# Designing a nanobody against a bacterial YlxR domain-containing protein

This site on a bacterial YlxR domain-containing protein poses a mixed chemical problem. A largely hydrophobic N-terminal loop lies beside strands rich in charged residues, so a binder must cover nonpolar side chains while accommodating polar groups nearby.

Target sequence: MALPNWYRRCIGCGEGRDKRKMLRIVKNKGQAPELDLQQKKPGRGAYVCPNSQCVMLARKKRGLERSFRCSVDDQIYEKLIQQVSAVENRKS

Starting nanobody (VHH): EVQLVESGGGLVQAGGSLRLFCAASGFTSSKYVMAWLRQAPGKRREWVALIGPLGRANYADSVKDRFTISRDNAKNTVSLQMNSLKPEDTAIYFCARARGMEVDLWGQGTQVTVSS

Structure prediction before any mutation:
């Protein structure tokens, strides 16, 4: 029996969690990866925990490149960092 | 021998609490995703809670904020604290181990019955 279809591994820390509690990055053929905040865009998805530690680890490990098996512009990692930093600053 | 043995089931009134235990033997449970599933009469088996090797817990929406999965590595056990129980929580509860993305070991199950 396979693990639940909502269970996804973080491209930063490697541990799984409910995909609805994660940030999704979507990749379509011929298009740059993009942040999918509502998790409704079609395409291949990669997931990261919504915190600076996991996003920075994903960037260090080139987690998006490994997941999508292609080169990835650093701008998407910068967008992820900005997304989680804004949330963390509001909670401080 | 490699096995999982559940305990702690029983009859409880709605609003009550139970704590289930899963004893792992023959392997180190903290190296795996461990899970609780349940099967109500006439229904298919459903996921309840998972706990990863790094200790991150995940819950089905129907039990979120009422159930807590935890791990005691010294005793090689996984437990499920069930609070605010409802009649719809009545089921056989199974402990499970996952290897990769697949369950590869099941316990025998323990019955939980919640009366109104």
């Amino acid at each position: 029996m396979a693990l639940p279809n909502w269970y996804r591994r973080c491209i930063g820390c490697g541990e799984g969690r409910d995909k609805r509690k994660m940030l999704r990055i979507v990749k379509n053929k011929g298009q740059a990866p993009e942040l999918d905040l509502q998790q409704k865009k079609p395409g291949r998805g990669a997931y990261v925990c919504p915190n600076s530690q996991c996003v920075m680890l994903a960037r260090k490990k080139r987690g998006l490149e490994r997941s999508f098996r292609c080169s990835v512009d650093d701008q998407i990692y910068e967008k992820l960092i900005q997304q989680v930093s804004a949330v963390e600053n509001r909670k401080s | 021998e490699v096995q999982l043995v559940e305990s702690g089931g029983g009859l409880v009134q709605a609003g009550g609490s139970l704590r289930l235990f899963c004893a792992a033997s023959g392997f180190t449970s903290s190296k795996y995703v461990m899970a609780w599933l349940r099967q109500a009469p006439g229904k298919r088996r459903e996921w309840v809670a998972l706990i990863g090797p790094l200790g991150r817990a995940n819950y089905a929406d129907s039990v979120k904020d009422r159930f807590t999965i935890s791990r005691d590595n010294a005793k090689n056990t996984v437990s499920l604290q069930m609070n605010s129980l409802k009649p719809e929580d009545t089921a056989i509860y199974f402990c499970a181990r996952a290897r990769g993305m697949e369950v590869d070991l099941w316990g025998q199950g323990t019955q939980v019955t919640v009366s109104s």

All structures and outcomes here are model predictions, not experimental findings. Numbering is sequential along each chain, not by an antibody scheme, and residues belong to the binder unless marked as the target's.

Initially, CDR3 and the framework hold the target's Met1 to Pro4, while CDR2 reaches target Trp6, Tyr7 and the strand around Glu15. Each candidate is made from and compared with the reference, the best design so far.

1. Tyr59Val is predicted to be deleterious. Tyr59 in CDR2 only grazes target Asp18, yet with valine the model cannot place the binder reliably. So faint a contact does not explain the result.

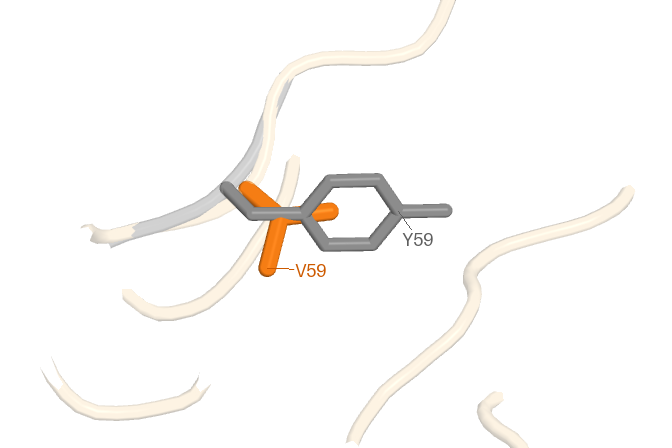
Tyr59Val overlaid on the earlier pose, old side chain gray and new orange, with no target residue (blue in other close-ups) near enough to draw. Here and below, any dashes link polar atoms that lie close in one sampled model; a bond that most other predictions lack is treated as absent in the text.

2. Met101Phe makes the nanobody less likely to bind, by the model. Met101 in CDR3 pairs its backbone with target Leu3 and rests against target Leu3 and Tyr7. The candidate has no dependable pose, suggesting that a rigid ring fits poorly where flexible methionine sits.

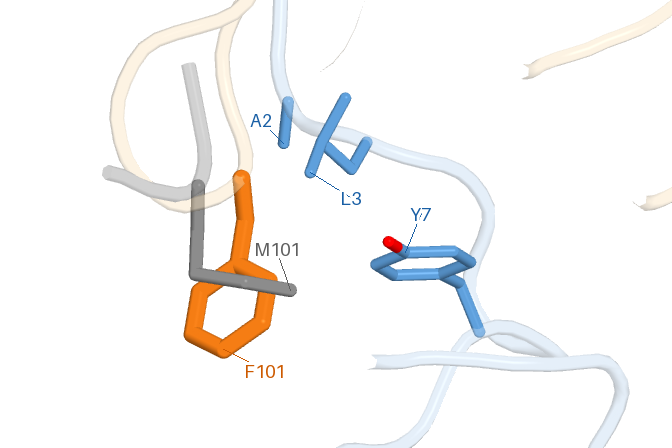
Met101Phe overlaid on the earlier pose, beside target Ala2, Leu3 and Tyr7.

3. Leu54Pro + Tyr59Thr, both in CDR2, is predicted to be deleterious. Leu54 touches target Glu15 and hydrogen-bonds to it through the backbone. Proline lacks an amide hydrogen and could disrupt that bond, but the pose is uncertain and Tyr59 is also replaced.

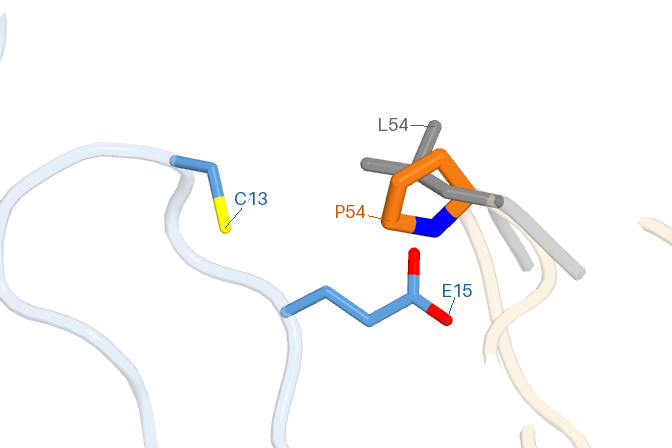
Leu54Pro overlaid on the earlier pose, near target Cys13 and Glu15.

4. With Arg56Gln + Met101Val, the model finds binding less likely. Arg56 in CDR2 lies against target Glu15 and Arg17. Glutamine removes a like-charge pairing with the latter, while valine shortens the side chain facing target Leu3 and Tyr7. No reliable pose emerges to separate their effects.

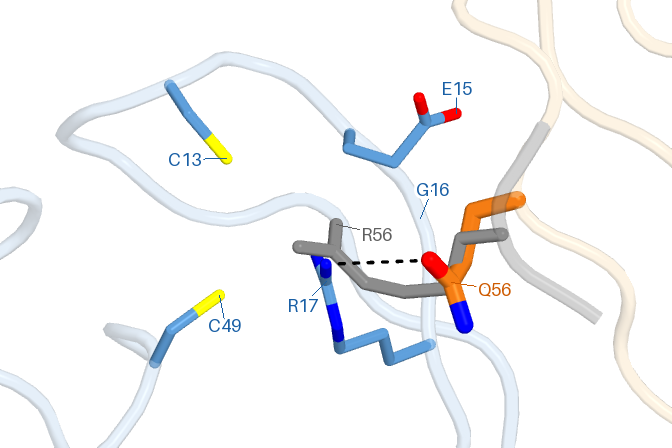
Arg56Gln with target Glu15, Gly16 and Arg17.

5. Val103Phe is predicted to be beneficial and becomes the reference. This CDR3 position keeps its backbone hydrogen bond to target Met1, and the ring adds packing against target Met1, Ala2 and Leu3, probably burying more nonpolar surface. Elsewhere, Val33 gains contact with target Tyr7, while Asn58 loses its bond to target Asp18.

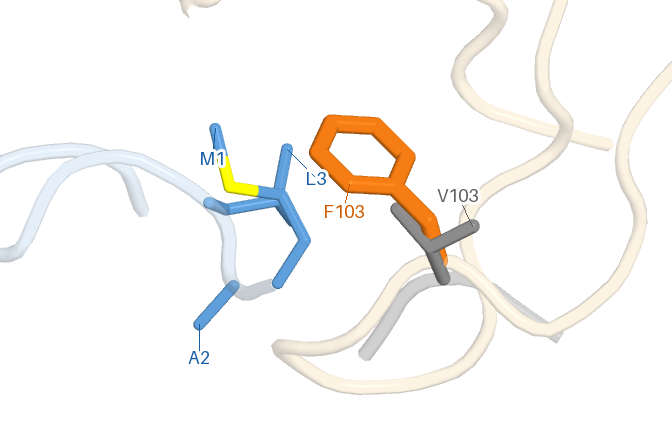
Val103Phe with target Met1, Ala2 and Leu3, the old binder overlaid on the new pose.

6. Gly100Thr + Phe103Tyr is predicted to be neutral, so the reference stands. Tyrosine reproduces phenylalanine's contacts, and threonine, like glycine, only brushes target Leu3. Although Met101 stops packing against that leucine, either aromatic ring appears acceptable at position 103.

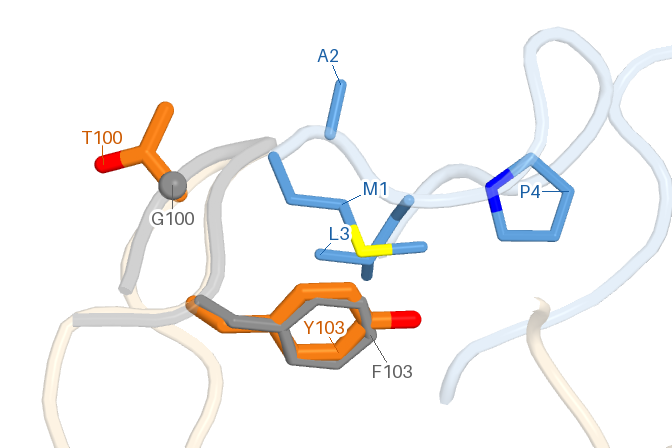
Gly100Thr + Phe103Tyr beside target Met1 to Pro4.

7. Leu50Val + Gly55Phe is less likely to bind, by the model. Leu50 in CDR2 spans target Leu3, Pro4 and Tyr7, whereas the shorter valine reaches only the tyrosine. Phe55 also loses glycine's backbone hydrogen bond to target Glu15. Either loss could matter.

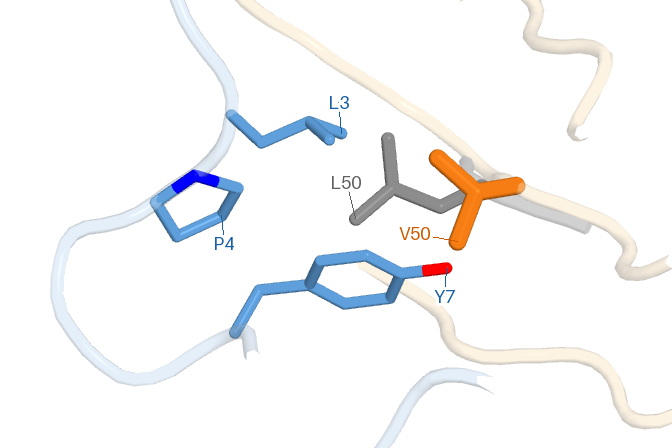
Leu50Val with target Leu3, Pro4 and Tyr7.

8. Leu50Met + Gly52Ala is predicted to be strongly deleterious. Methionine reshapes the side chain meeting target Leu3, Pro4 and Tyr7, and alanine adds a methyl where Gly52 skims target Tyr7 and Glu15. Crowding is plausible, but there is no trustworthy pose to check.

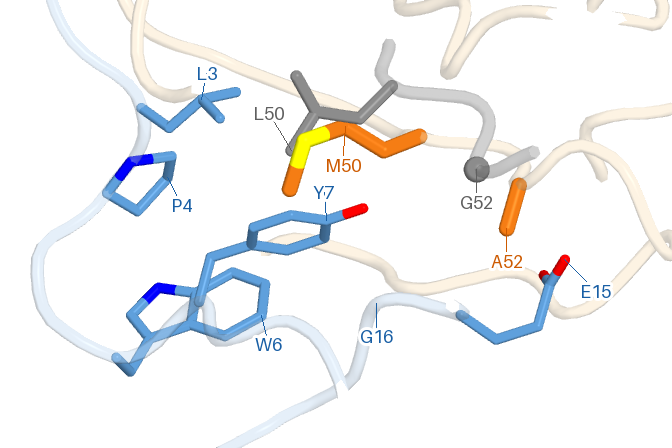
Leu50Met + Gly52Ala among target Leu3, Pro4, Tyr7 and Glu15.

9. The model rates Asn58Leu + Ala98Gly far less likely to bind. In the reference, Asn58 in CDR2 touches target Trp6, and Ala98 in CDR3 touches target Leu3. The pair removes a polar amide and a methyl group, and the binder's placement becomes uncertain.

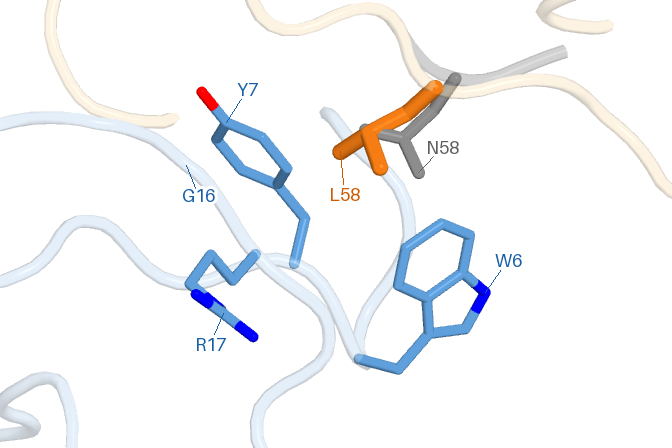
Asn58Leu near target Trp6, Tyr7, Gly16 and Arg17.

10. Met101Leu + Glu102Arg is predicted to be beneficial, and both CDR3 substitutions carry forward. Leu101 keeps the backbone bond to target Leu3 and the reference's contact with target Arg8, though not its packing against that leucine. Arg102 lies against target Met1, which glutamate hardly reaches in the reference. The longer side chain may help, but neither substitution is tested alone.

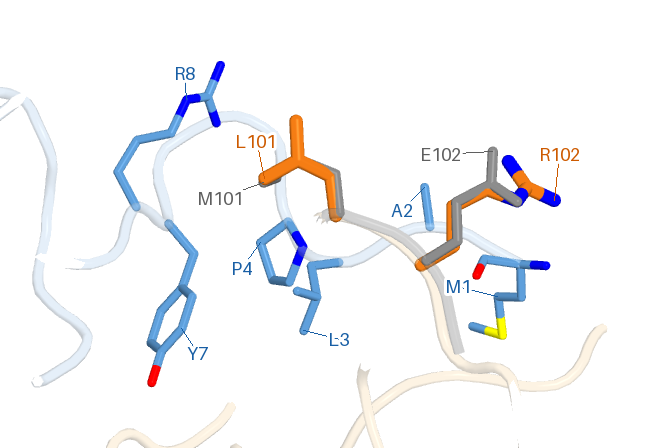
Met101Leu + Glu102Arg with target Met1, Leu3, Tyr7 and Arg8.

11. For Gly55Tyr + Asn58Met, the prediction is strongly deleterious. Gly55 makes a backbone bond to target Glu15, and Asn58 meets target Trp6. Glycine permits backbone angles that tyrosine disfavors, so CDR2 may distort, although the model offers no settled pose.

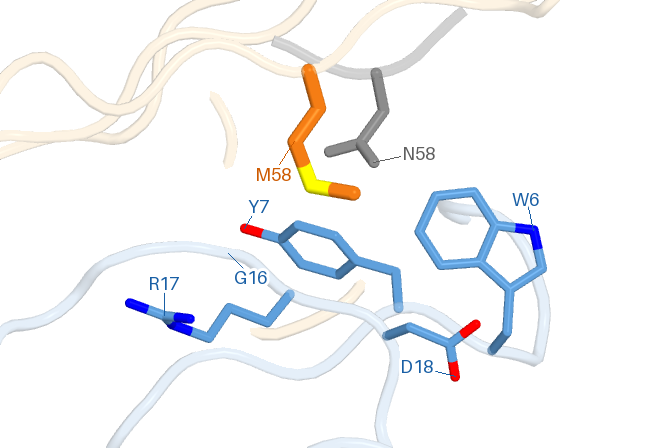
Asn58Met near target Trp6, Tyr7 and Gly16 to Asp18.

12. Pro53Asn leaves the design far less likely to bind, by the model. Proline's packing against target Glu15 gives way to a backbone hydrogen bond there and another hydrogen bond to target Arg9. These gains do not explain the decline; perhaps proline's rigidity helps shape CDR2.

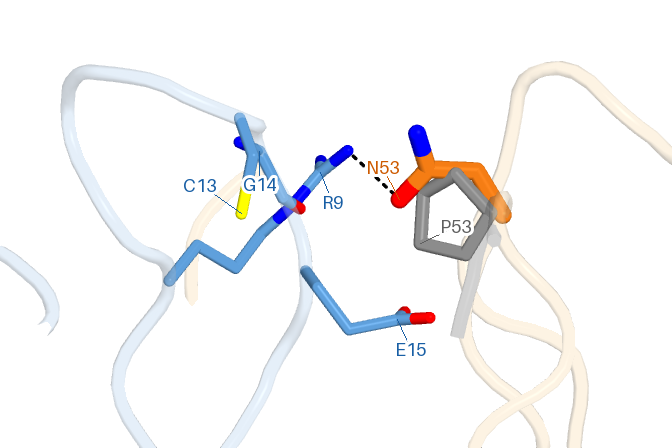
Pro53Asn with target Arg9 and Cys13 to Glu15.

13. Lys31Arg + Asn58His is more likely to bind, by the model, and becomes the reference. In CDR1, a glancing contact with target Arg9 becomes a hydrogen bond from the Arg31 backbone. His58 keeps asparagine's contact with target Trp6, which its polar ring may suit better. The credit cannot be divided.

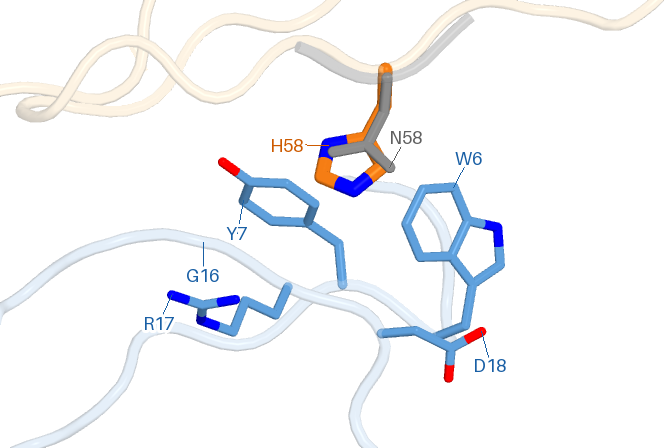
Asn58His beside target Trp6, Tyr7 and Gly16 to Asp18.

14. Ala98Val + Gly100Ala is predicted to be deleterious. Val98 still touches target Leu3, while Ala100 makes no lasting contact. Leu50 and Leu101 gain packing against target Leu3, but the backbone bonds from Leu101 to that residue and from Phe103 to target Met1 disappear. Added bulk may push CDR3 out of register.

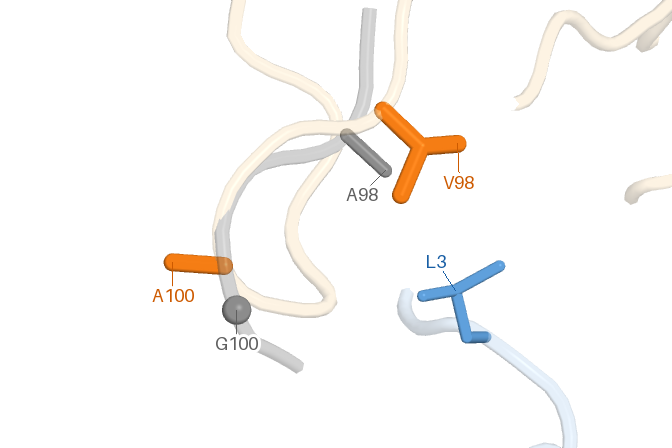
Ala98Val + Gly100Ala beside target Leu3.

15. Arg56His + Ala98Leu makes binding much less likely in the model. His56 hydrogen-bonds to target Arg17, replacing a like-charge pairing, but loses the backbone bond to target Glu15. Leu98 still meets target Leu3. Despite some gains elsewhere, Arg31, Val33 and Trp47 lose contacts with target Arg9, Tyr7 and Trp6, respectively, suggesting a wider shift.

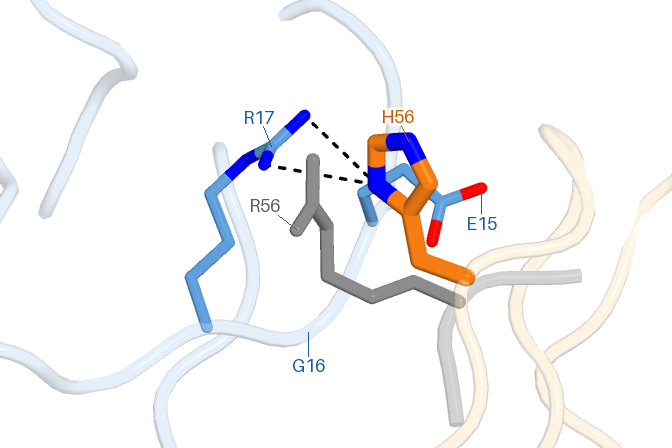
Arg56His with target Glu15, Gly16 and Arg17.

16. Leu54Ile + His58Asn is predicted to be deleterious. Ile54 retains leucine's contacts with target Cys13 and Glu15, and Asn58 still touches target Trp6, so the contacts offer no explanation. The outcome fits a preference for His58 without isolating it.

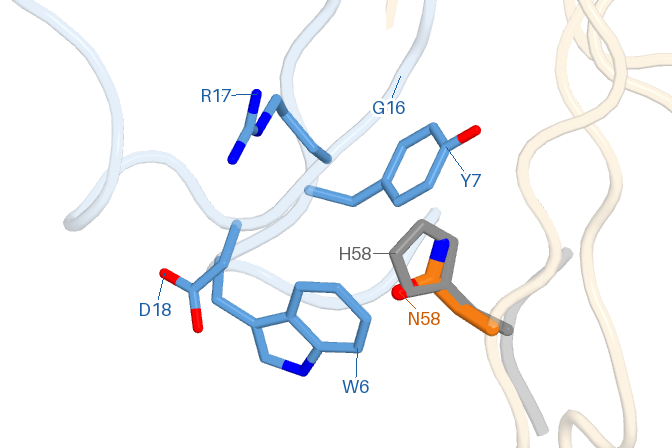
His58Asn beside target Trp6, Tyr7 and Gly16 to Asp18.

17. By the model, Val33Phe + Arg102Leu is far less likely to bind. Val33 in CDR1 sits against target Tyr7 and Arg9, where a ring may be too large, and leucine may not reproduce the contact between Arg102 and target Met1. Without a credible pose, both ideas remain tentative.

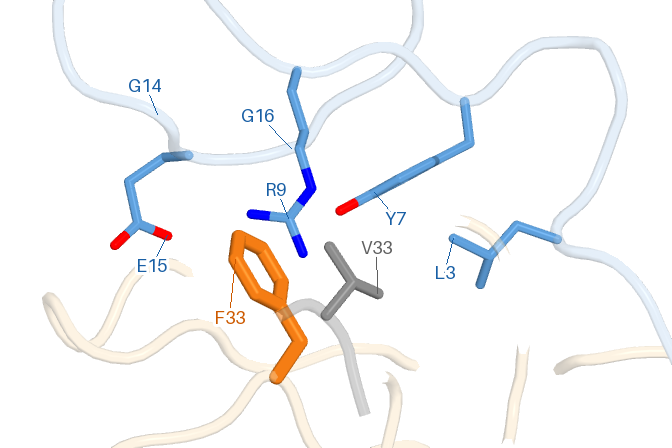
Val33Phe among target Leu3, Tyr7, Arg9 and Glu15.

18. Leu50Gln + Leu101Ile is predicted to be strongly deleterious. Glutamine brings a polar amide to a hydrophobic contact with target Pro4 and Tyr7. Isoleucine branches next to the backbone that pairs with target Leu3. Either could interfere, and the model finds no convincing arrangement.

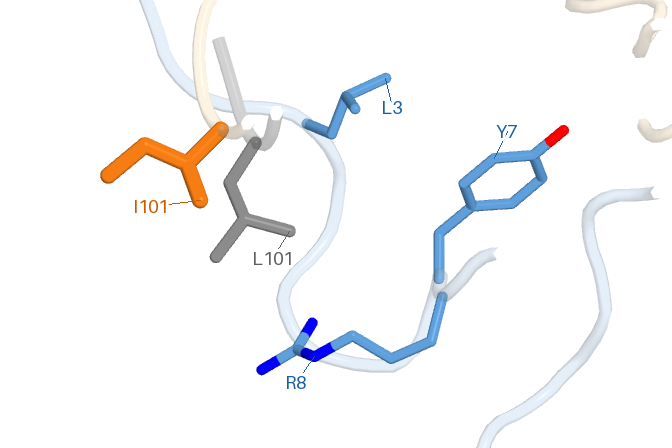
Leu101Ile overlaid on the earlier pose, with target Leu3, Tyr7 and Arg8.

The best design is candidate 13, carrying Lys31Arg + Asn58His + Met101Leu + Glu102Arg + Val103Phe. By the model, it is far more likely to bind than the start, and its interface is confidently predicted.

Final sequence: EVQLVESGGGLVQAGGSLRLFCAASGFTSSRYVMAWLRQAPGKRREWVALIGPLGRAHYADSVKDRFTISRDNAKNTVSLQMNSLKPEDTAIYFCARARGLRFDLWGQGTQVTVSS

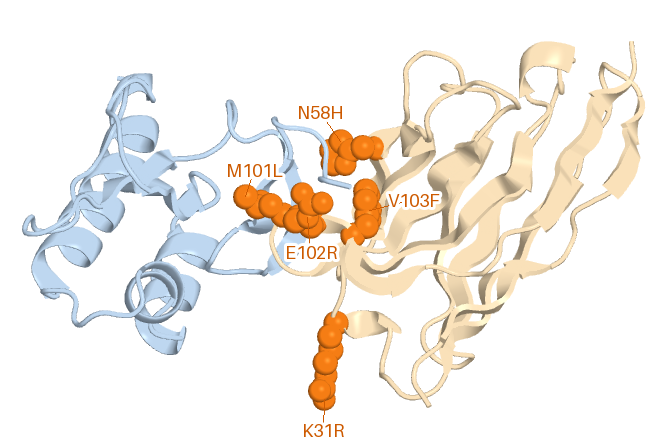
The final complex, target pale blue and binder pale orange, with side chains that differ from the start as orange spheres.

Against this target, the predictions favor a binder that combines backbone pairing with hydrophobic cover at the N-terminus. Positions 101 and 103 hydrogen-bond to target Leu3 and Met1, and an aromatic ring at 103 is the only improvement isolated by a single substitution. Framework Leu37, Arg45 and Trp106 also surround target Met1. Leu101 with Arg102, and Arg31 with His58, are favored as pairs.

Further along, the predictions favor keeping the aliphatic Val33 and Leu50 against target Tyr7, the rings of Trp47 and His58 against target Trp6, and the stretch from Pro53 to Arg56 around target Glu15. They disfavor phenylalanine at 101, asparagine at 53 and valine at 59. Paired substitutions also caution, less conclusively, against enlarging Val33, Gly52, Gly55 or Ala98, and against β-branched residues at 101.